The target is an anti-sigma factor antagonist from Actinoplanes, or possibly one domain of it. The site is a patch of helices and neighboring loops, and the binder is a 120-residue nanobody.

Target sequence: MRPFVSGSPDSEPVTPVTGLTAGGDELTIRLAGELDGSTAPSLRAQLENMIAVGPVQRVLVDLSGVDFCDSATVRVFVVLAAALAGRGAELRLHGARPHIAWLLRRLGAAHLLSER

Starting nanobody: QVQLQESGGGLVQPGGSLRLSCAASGSTISLYIMGWYRQDPGKGRELVALIDSDGDAIYAGSVKGRFTISRDNAKNTVYLEMSSLKPEDTAVYYCNAMPLAKSSRGNDFWGQGTQVTVSS

Here is the predicted structure of the unmutated complex.
């Protein structure tokens, strides 16, 4: 028995990072699609690489294009936020659709949500 | 590890009603956010409803007012009461369990799905 794959069952793999914008000491990373345990390891590695490149004080993760998010993905954000906090920087989640925000609050990421 | 089995799907006329059940085994549903998702052929999965361990629920806009999610922890079962069904509700409906505890390995658990067909 095979559970869902992320995105369409018969489509090619979806790249979750769709944009990167840097300005001053802030980095904005845009995500899209369905984020789950199959994408979580590569997403974590991509985000770590982007954050490592410069003296970032604030990382804004734009979730407005995200249609699905599970506890594996929430853990990626929580772990990255903790790592950034150890460097004196912060991670915030922005633009989540209502059901994604509802999940984030319950899966341990409420403190990461931007005001909206 | 929780195992989920959906039932209650079938063929129904527009305007009709169905009740889907998701029976859980191997763990108690009180440890999870439970949910229903649906999938048309060739499309991604769409949220239908979520319910947390306290009974608070959220619905997709397309089903709000017509569908009700509920949980019965004593029977270890989650339900989806569907009314005023439309052809657009035709899909395979999947039960989902998202672990609340950080000790989980992060993966959700899914049932095998139950077909709902609403035909004129």
């Amino acid at each position: 028995m095979r559970p869902f794959v992320s995105g369409s069952p018969d489509s090619e793999p979806v790249t979750p990072v769709t944009g990167l914008t840097a300005g001053g000491d802030e980095l904005t990373i845009r995500l899209a699609g369905e984020l789950d345990g199959s994408t979580a390891p590569s997403l974590r590695a991509q985000l770590e690489n982007m954050i490592a490149v410069g003296p970032v004080q604030r990382v804004l993760v734009d979730l407005s294009g995200v249609d699905f998010c599970d506890s594996a993905t929430v853990r990626v954000f929580v772990v990255l936020a903790a790592a950034l906090a150890g460097r004196g920087a912060e991670l915030r989640l922005h633009g989540a659709r209502p059901h994604i925000a509802w999940l984030l609050r319950r899966l341990g990421a409420a403190h990461l949500l931007s005001e909206r | 590890q929780v195992q989920l089995q959906e039932s209650g799907g079938g063929l129904v006329q527009p305007g009709g009603s169905l009740r889907l059940s998701c029976a859980a085994s191997g763990s108690t549903i009180s440890l999870y956010i439970m949910g229903w998702y649906r999938q048309d052929p060739g499309k991604g999965r769409e949220l239908v409803a979520l319910i947390d361990s306290d009974g608070d629920a959220i619905y997709a806009g397309s089903v709000k007012g017509r569908f009700t999610i509920s949980r019965d922890n004593a029977k270890n079962t989650v339900y989806l009461e569907m009314s005023s069904l439309k052809p657009e509700d035709t899909a395979v409906y999947y039960c989902n369990a998202m672990p609340l505890a950080k000790s989980s390995r992060g993966n959700d658990f899914w049932g095998q799905g139950t077909q709902v067909t609403v035909s004129s």

Numbering runs sequentially along each chain, without an antibody scheme. Every structure here is modeled and every binding verdict is predicted from it, so nothing is measured.

At the start, the nanobody's I33, L47, L50 and I58 cover a target helix carrying H99, W102, L103, R106 and L107, while its D52 and D56 form salt bridges with R106. Framework residues Y37 and W110 meet the target's F68, and CDR3 lies by the target's D70 and S71.

The first mutant, G106D, is predicted to bind the target better. This CDR3 position hydrogen bonds through its backbone to the target's S71 both before and after, and elsewhere the nanobody's Y94 picks up target P3. Replacing a flexible glycine may steady the loop, though the contacts don't establish that. G106D is carried forward.

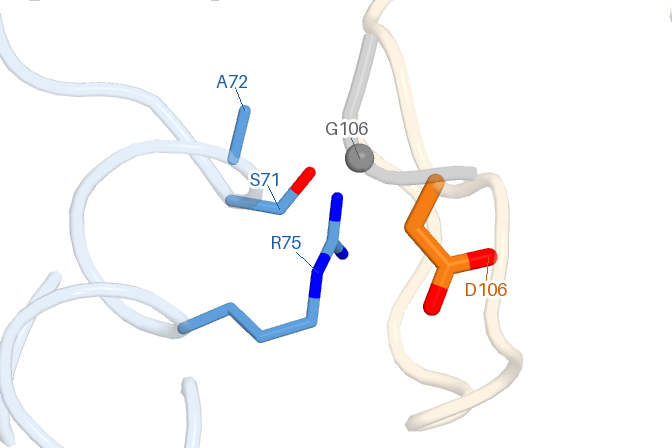
G106D near S71, A72 and R75, with the old side chain gray, the new one orange and target residues blue. Each close-up shows one of several predicted models, with close polar atoms joined by dashes; the description keeps to bonds found in a majority of the models.

The D52Y+S104E+D108S variant performs far worse than the running best in the prediction. It cannot be placed reliably on the target, so there are no new contacts to read. Tyrosine cannot reproduce D52's salt bridge to target R106, which is a plausible cost, but the changes near target R75 and D70 could share the blame.

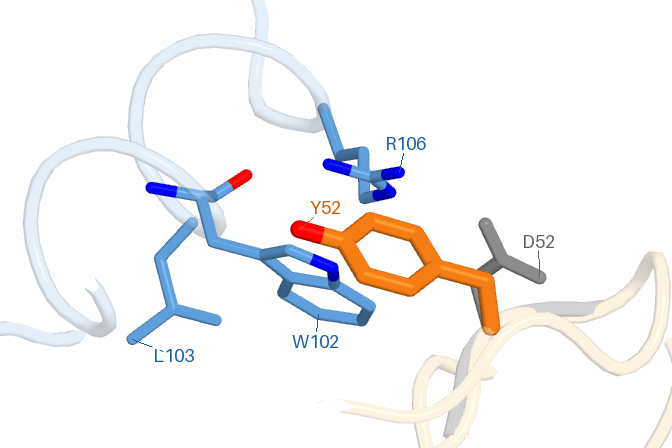
D52Y laid onto the earlier design's pose, beside target W102, L103 and R106.

L50F+D56S+I58L is likely to be very detrimental to binding. In CDR2, F50 keeps leucine's contacts with target W102 and L103, but S56 gives up the salt bridge to R106 and L58 no longer reaches P98. The nanobody's I33 also loses target L103, while its S104 gains a backbone hydrogen bond to R75. The fit along the helix seems disturbed, though no single change can be blamed.

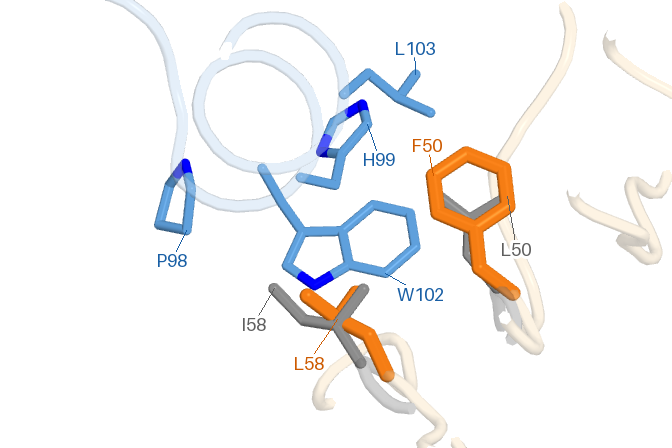
I58L and L50F with target P98, H99, W102 and L103.

Y32K improves the nanobody's predicted binding. The CDR1 tyrosine has no lasting contact with the target, whereas lysine lies against the target's R106 and L107. A lysine beside an arginine looks odd, but its long hydrocarbon stem can provide contact while the charged tip stays in water, which may be what happens here. Y32K joins G106D in the running best.

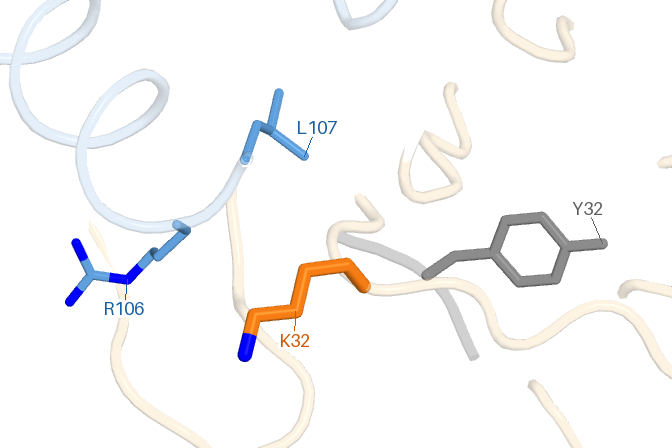
Y32K beside target R106 and L107.

In the model, the L100Y mutant performs on par with the running best. Both side chains rest on target L107, and tyrosine extends to G108 as well. The extra reach brings no clear benefit, so leucine stays.

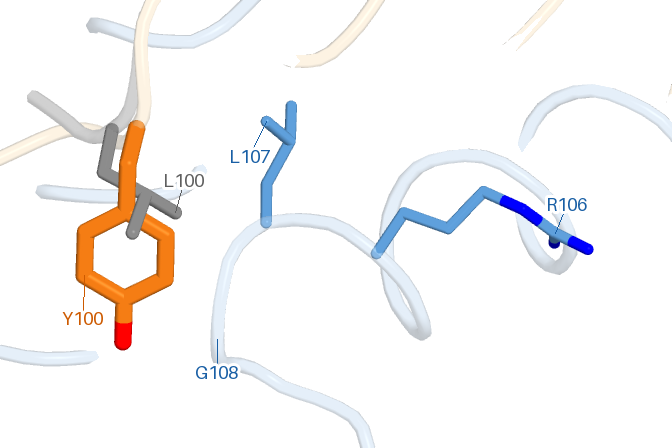
L100Y with target R106, L107 and G108.

K102W is likely neutral for binding. The CDR3 lysine only grazes target R75, and tryptophan only grazes G108. A large aromatic ring generally needs a surface to bury itself against, and it seems to find little here. The change is dropped.

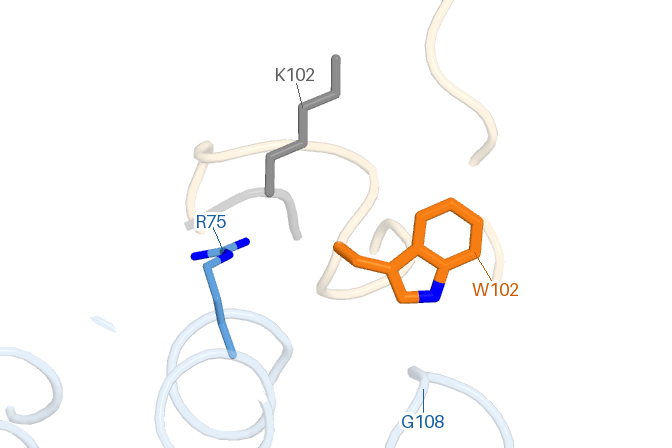
K102W near target R75 and G108.

D56S on its own leaves predicted binding about the same and is not kept. In the current running best, D56 only skims target W102 and R106, as does serine, and the mutant's D54 takes up a salt bridge with R106. This hints that the earlier CDR2 triple suffered from L50F or I58L, although D56 was more engaged in that background.

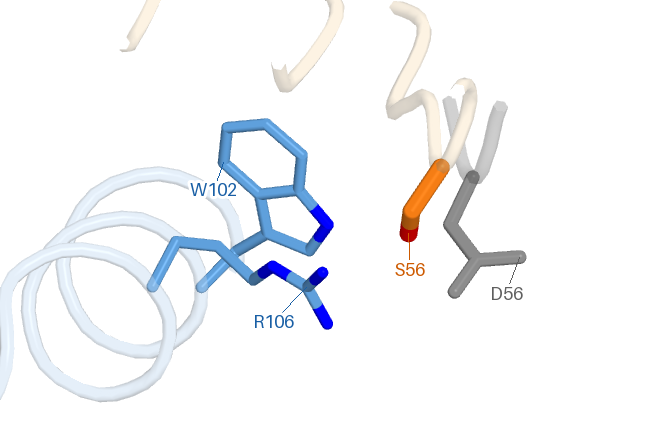
D56S beside target W102 and R106.

The D108G variant is computed to match the running best. The nanobody's D108 hydrogen bonds to target S71, but it also presses against D70, another negative charge. Glycine removes both the bonding and the repulsion, while the nanobody's P99 backbone bonds to S71 and its M98 gains F68 and D70. Gains and losses may cancel, and the running best is unchanged.

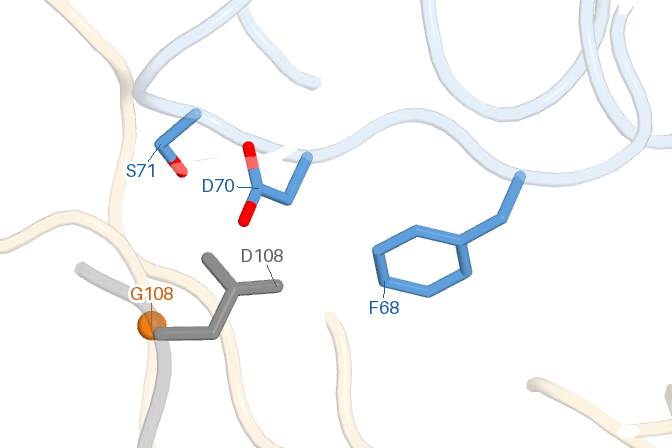
D108G with target F68, D70 and S71.

A101S is expected to be neutral for binding. Alanine sits against target S71 and R75, whereas serine keeps only a faint contact with R75. Those contacts apparently carry little weight, and alanine stays.

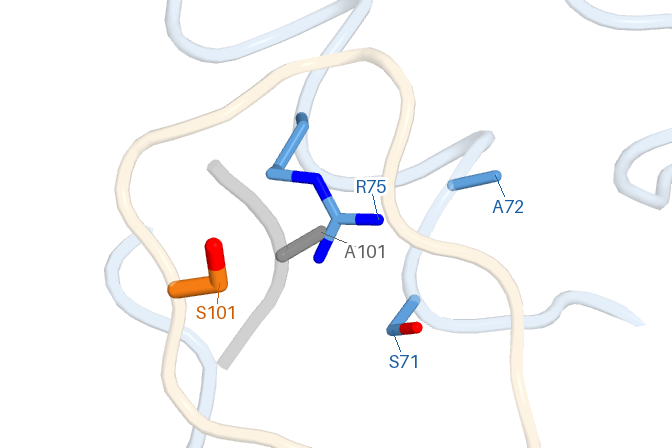
A101S near target S71, A72 and R75.

With I51V, the nanobody is predicted to bind no differently. Either side chain makes only glancing contact with target W102, so trimming a carbon alters little at the interface. Isoleucine is retained.

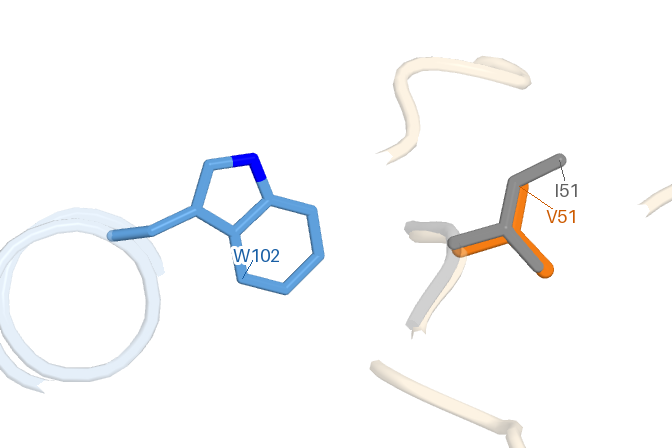
I51V and target W102.

Against the target, the D108K mutant is modeled as level with the running best. Lysine replaces the like-charge pairing with salt bridges to target D36 and D70, and it touches F68. However, aspartate's hydrogen bonds to S71 disappear, and the nanobody's K32 and I33 both lose target L107. Better charge matching may be paid for along the helix, and the change is not adopted.

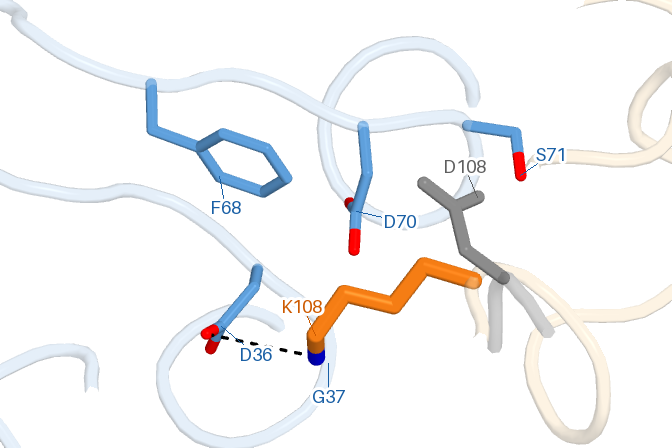
D108K among target D36, G37, F68, D70 and S71.

A57T likely neither helps nor harms binding. Alanine and threonine both just brush target W102, and no contacts shift elsewhere. The added hydroxyl and methyl seem to have nothing to engage, so the change is set aside.

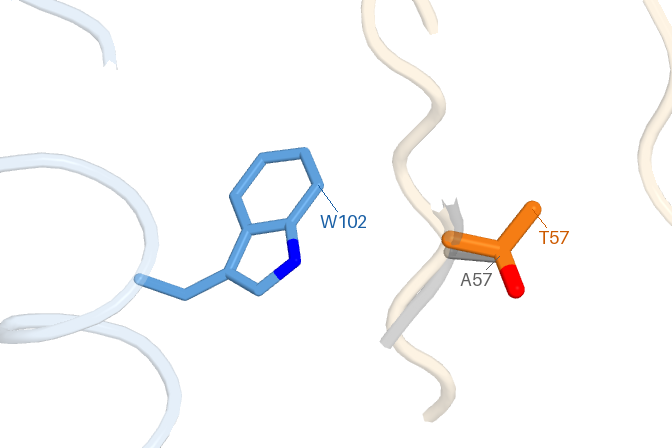
A57T and target W102.

D108I makes the nanobody's predicted binding worse. Isoleucine leans on target F68 and D70 but lacks aspartate's hydrogen bonds to S71, and the nanobody's K32 loses L107. Glycine and lysine have those same losses without a net penalty, so a likelier cause is a branched, greasy side chain covering the charged D70 with no polar partner to offer. It is discarded.

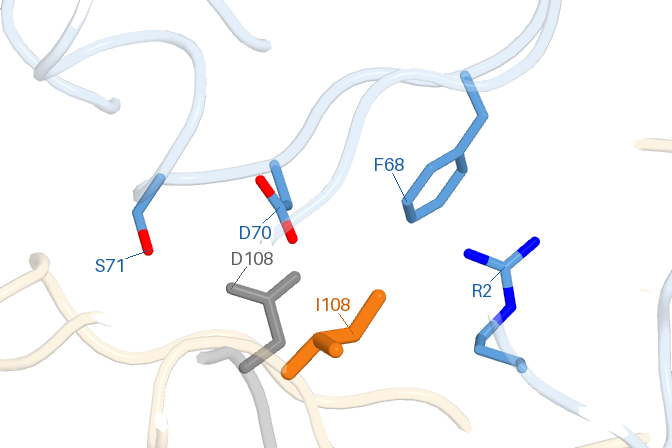
D108I with target R2, F68, D70 and S71.

The A101Y variant is expected to perform much like the running best. It trades alanine's close contacts with target S71 and R75 for light touches on R75, V78 and L107. As with serine, the position appears tolerant but offers no gain, and alanine remains.

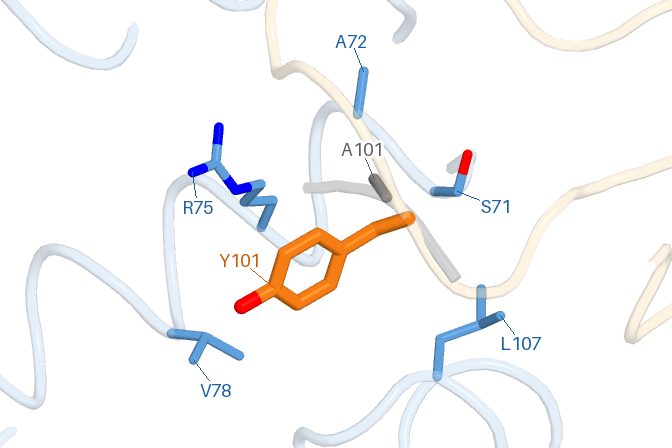
A101Y near target S71, A72, R75, V78 and L107.

I51L is predicted to be neutral for binding and is left out. Like isoleucine and valine, leucine hardly reaches target W102, which suggests that the exact shape of this side chain matters little to the interface.

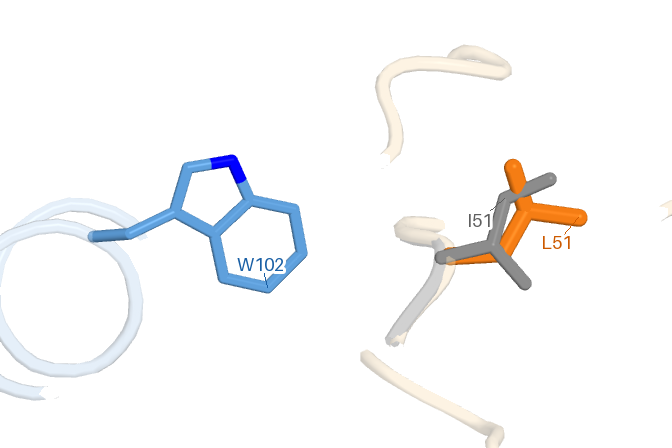
I51L and target W102.

I58F+R105Y+D108S makes the nanobody bind better in the model. F58 keeps isoleucine's contacts with target H99 and W102 and adds P98. Y105 lightly touches target A72, where arginine had no steady partner. S108 gives up aspartate's bonds to target S71 but hydrogen bonds to D70 through both side chain and backbone, turning a repulsion into a polar match. Elsewhere, the nanobody's P99 backbone bonds to S71 and its M98 gains F68 and D70, while its R45 loses a backbone bond to E34.

The contacts point toward F58 and S108, but none of these changes is tested alone, and D108S also appears in the earlier mutant that could not be placed. All three are carried forward.

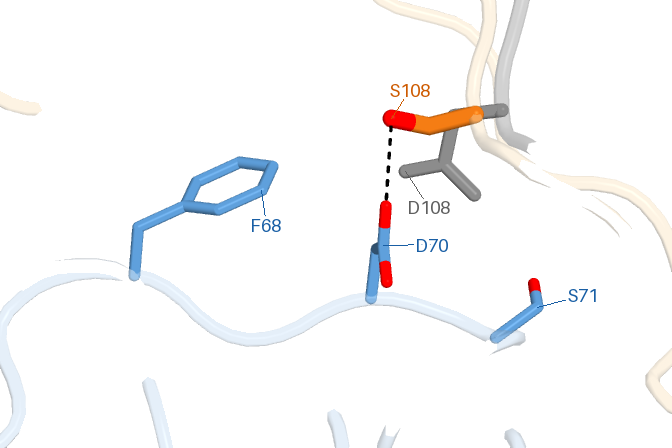
D108S with target F68, D70 and S71.

The P99L mutant is computed to perform on par with this new running best. The hydrogen bond to target S71 comes from the backbone and survives the swap. The nanobody's N96 and K102 gain contacts with target F68 and R75, but its K32 and I33 lose L107, perhaps an even trade. Proline stays.

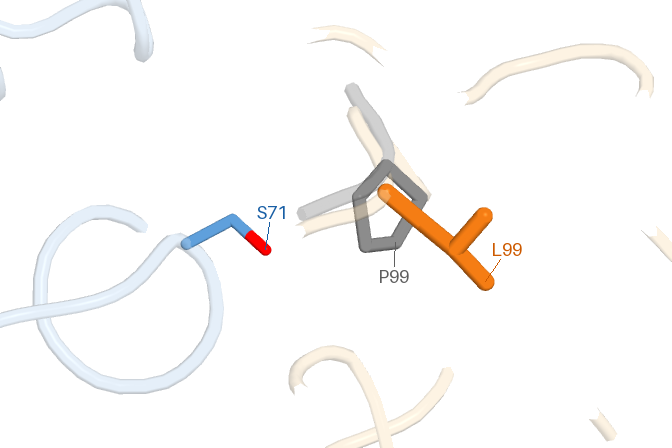
P99L beside target S71.

D106N is likely neutral for binding and is not kept. Asparagine preserves the backbone-to-backbone hydrogen bond with target A72 and adds contact with S71 and A72. Since the uncharged amide does as well, the earlier benefit of G106D probably doesn't depend on negative charge.

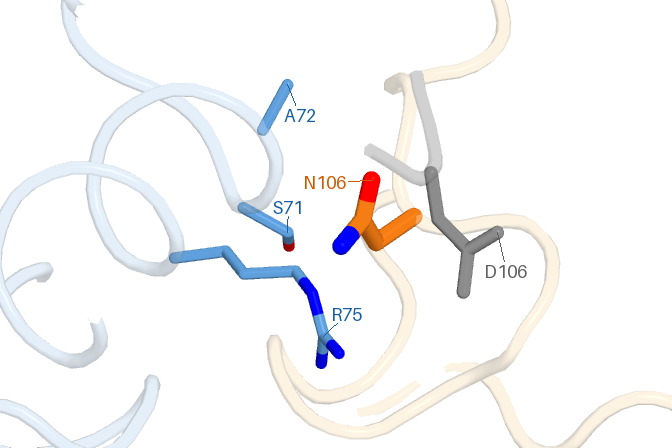
D106N near target S71, A72 and R75.

The best design overall is Y32K+I58F+R105Y+G106D+D108S. It is predicted to bind far better than the starting nanobody, and its interface is modeled with confidence.

Final nanobody: QVQLQESGGGLVQPGGSLRLSCAASGSTISLKIMGWYRQDPGKGRELVALIDSDGDAFYAGSVKGRFTISRDNAKNTVYLEMSSLKPEDTAVYYCNAMPLAKSSYDNSFWGQGTQVTVSS

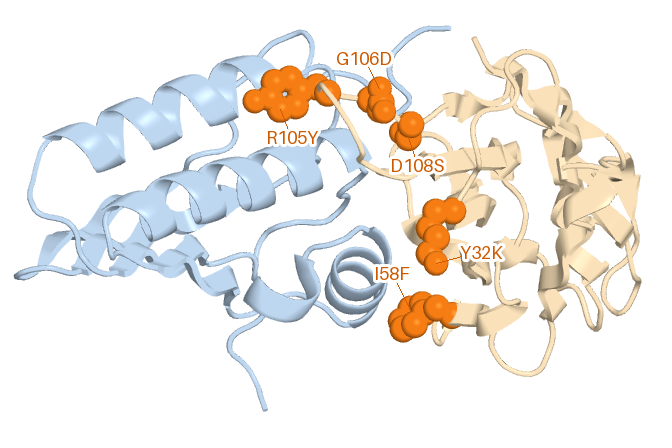
The final complex, with the target pale blue, the nanobody pale orange and side chains that differ from the start as orange spheres.

So what does this target want? Along its helix from P98 to L107, the predictions favor a hydrophobic surface, supplied by the nanobody's I33, L47, L50, F58 and M98. Beside that surface, they favor lysine over tyrosine at nanobody position 32, and the best design keeps the acidic D52 paired with target R106. In the framework, aromatic Y37 and W110 hold target F68, and R45 forms a salt bridge with target E34.

Around the target's D70, S71 and A72, the predictions favor hydrogen bonding, much of it from the CDR3 backbone. Aspartate or asparagine suits nanobody position 106, and the best design has a small, polar serine at 108, where simply removing or reversing the charge brings no gain. The changes tried at nanobody positions 51, 57 and 99 through 102 make little difference, as does D56S alone. The predictions argue against putting a greasy, branched residue next to target D70, and they call for caution with combined changes that replace the nanobody's L50 or D52.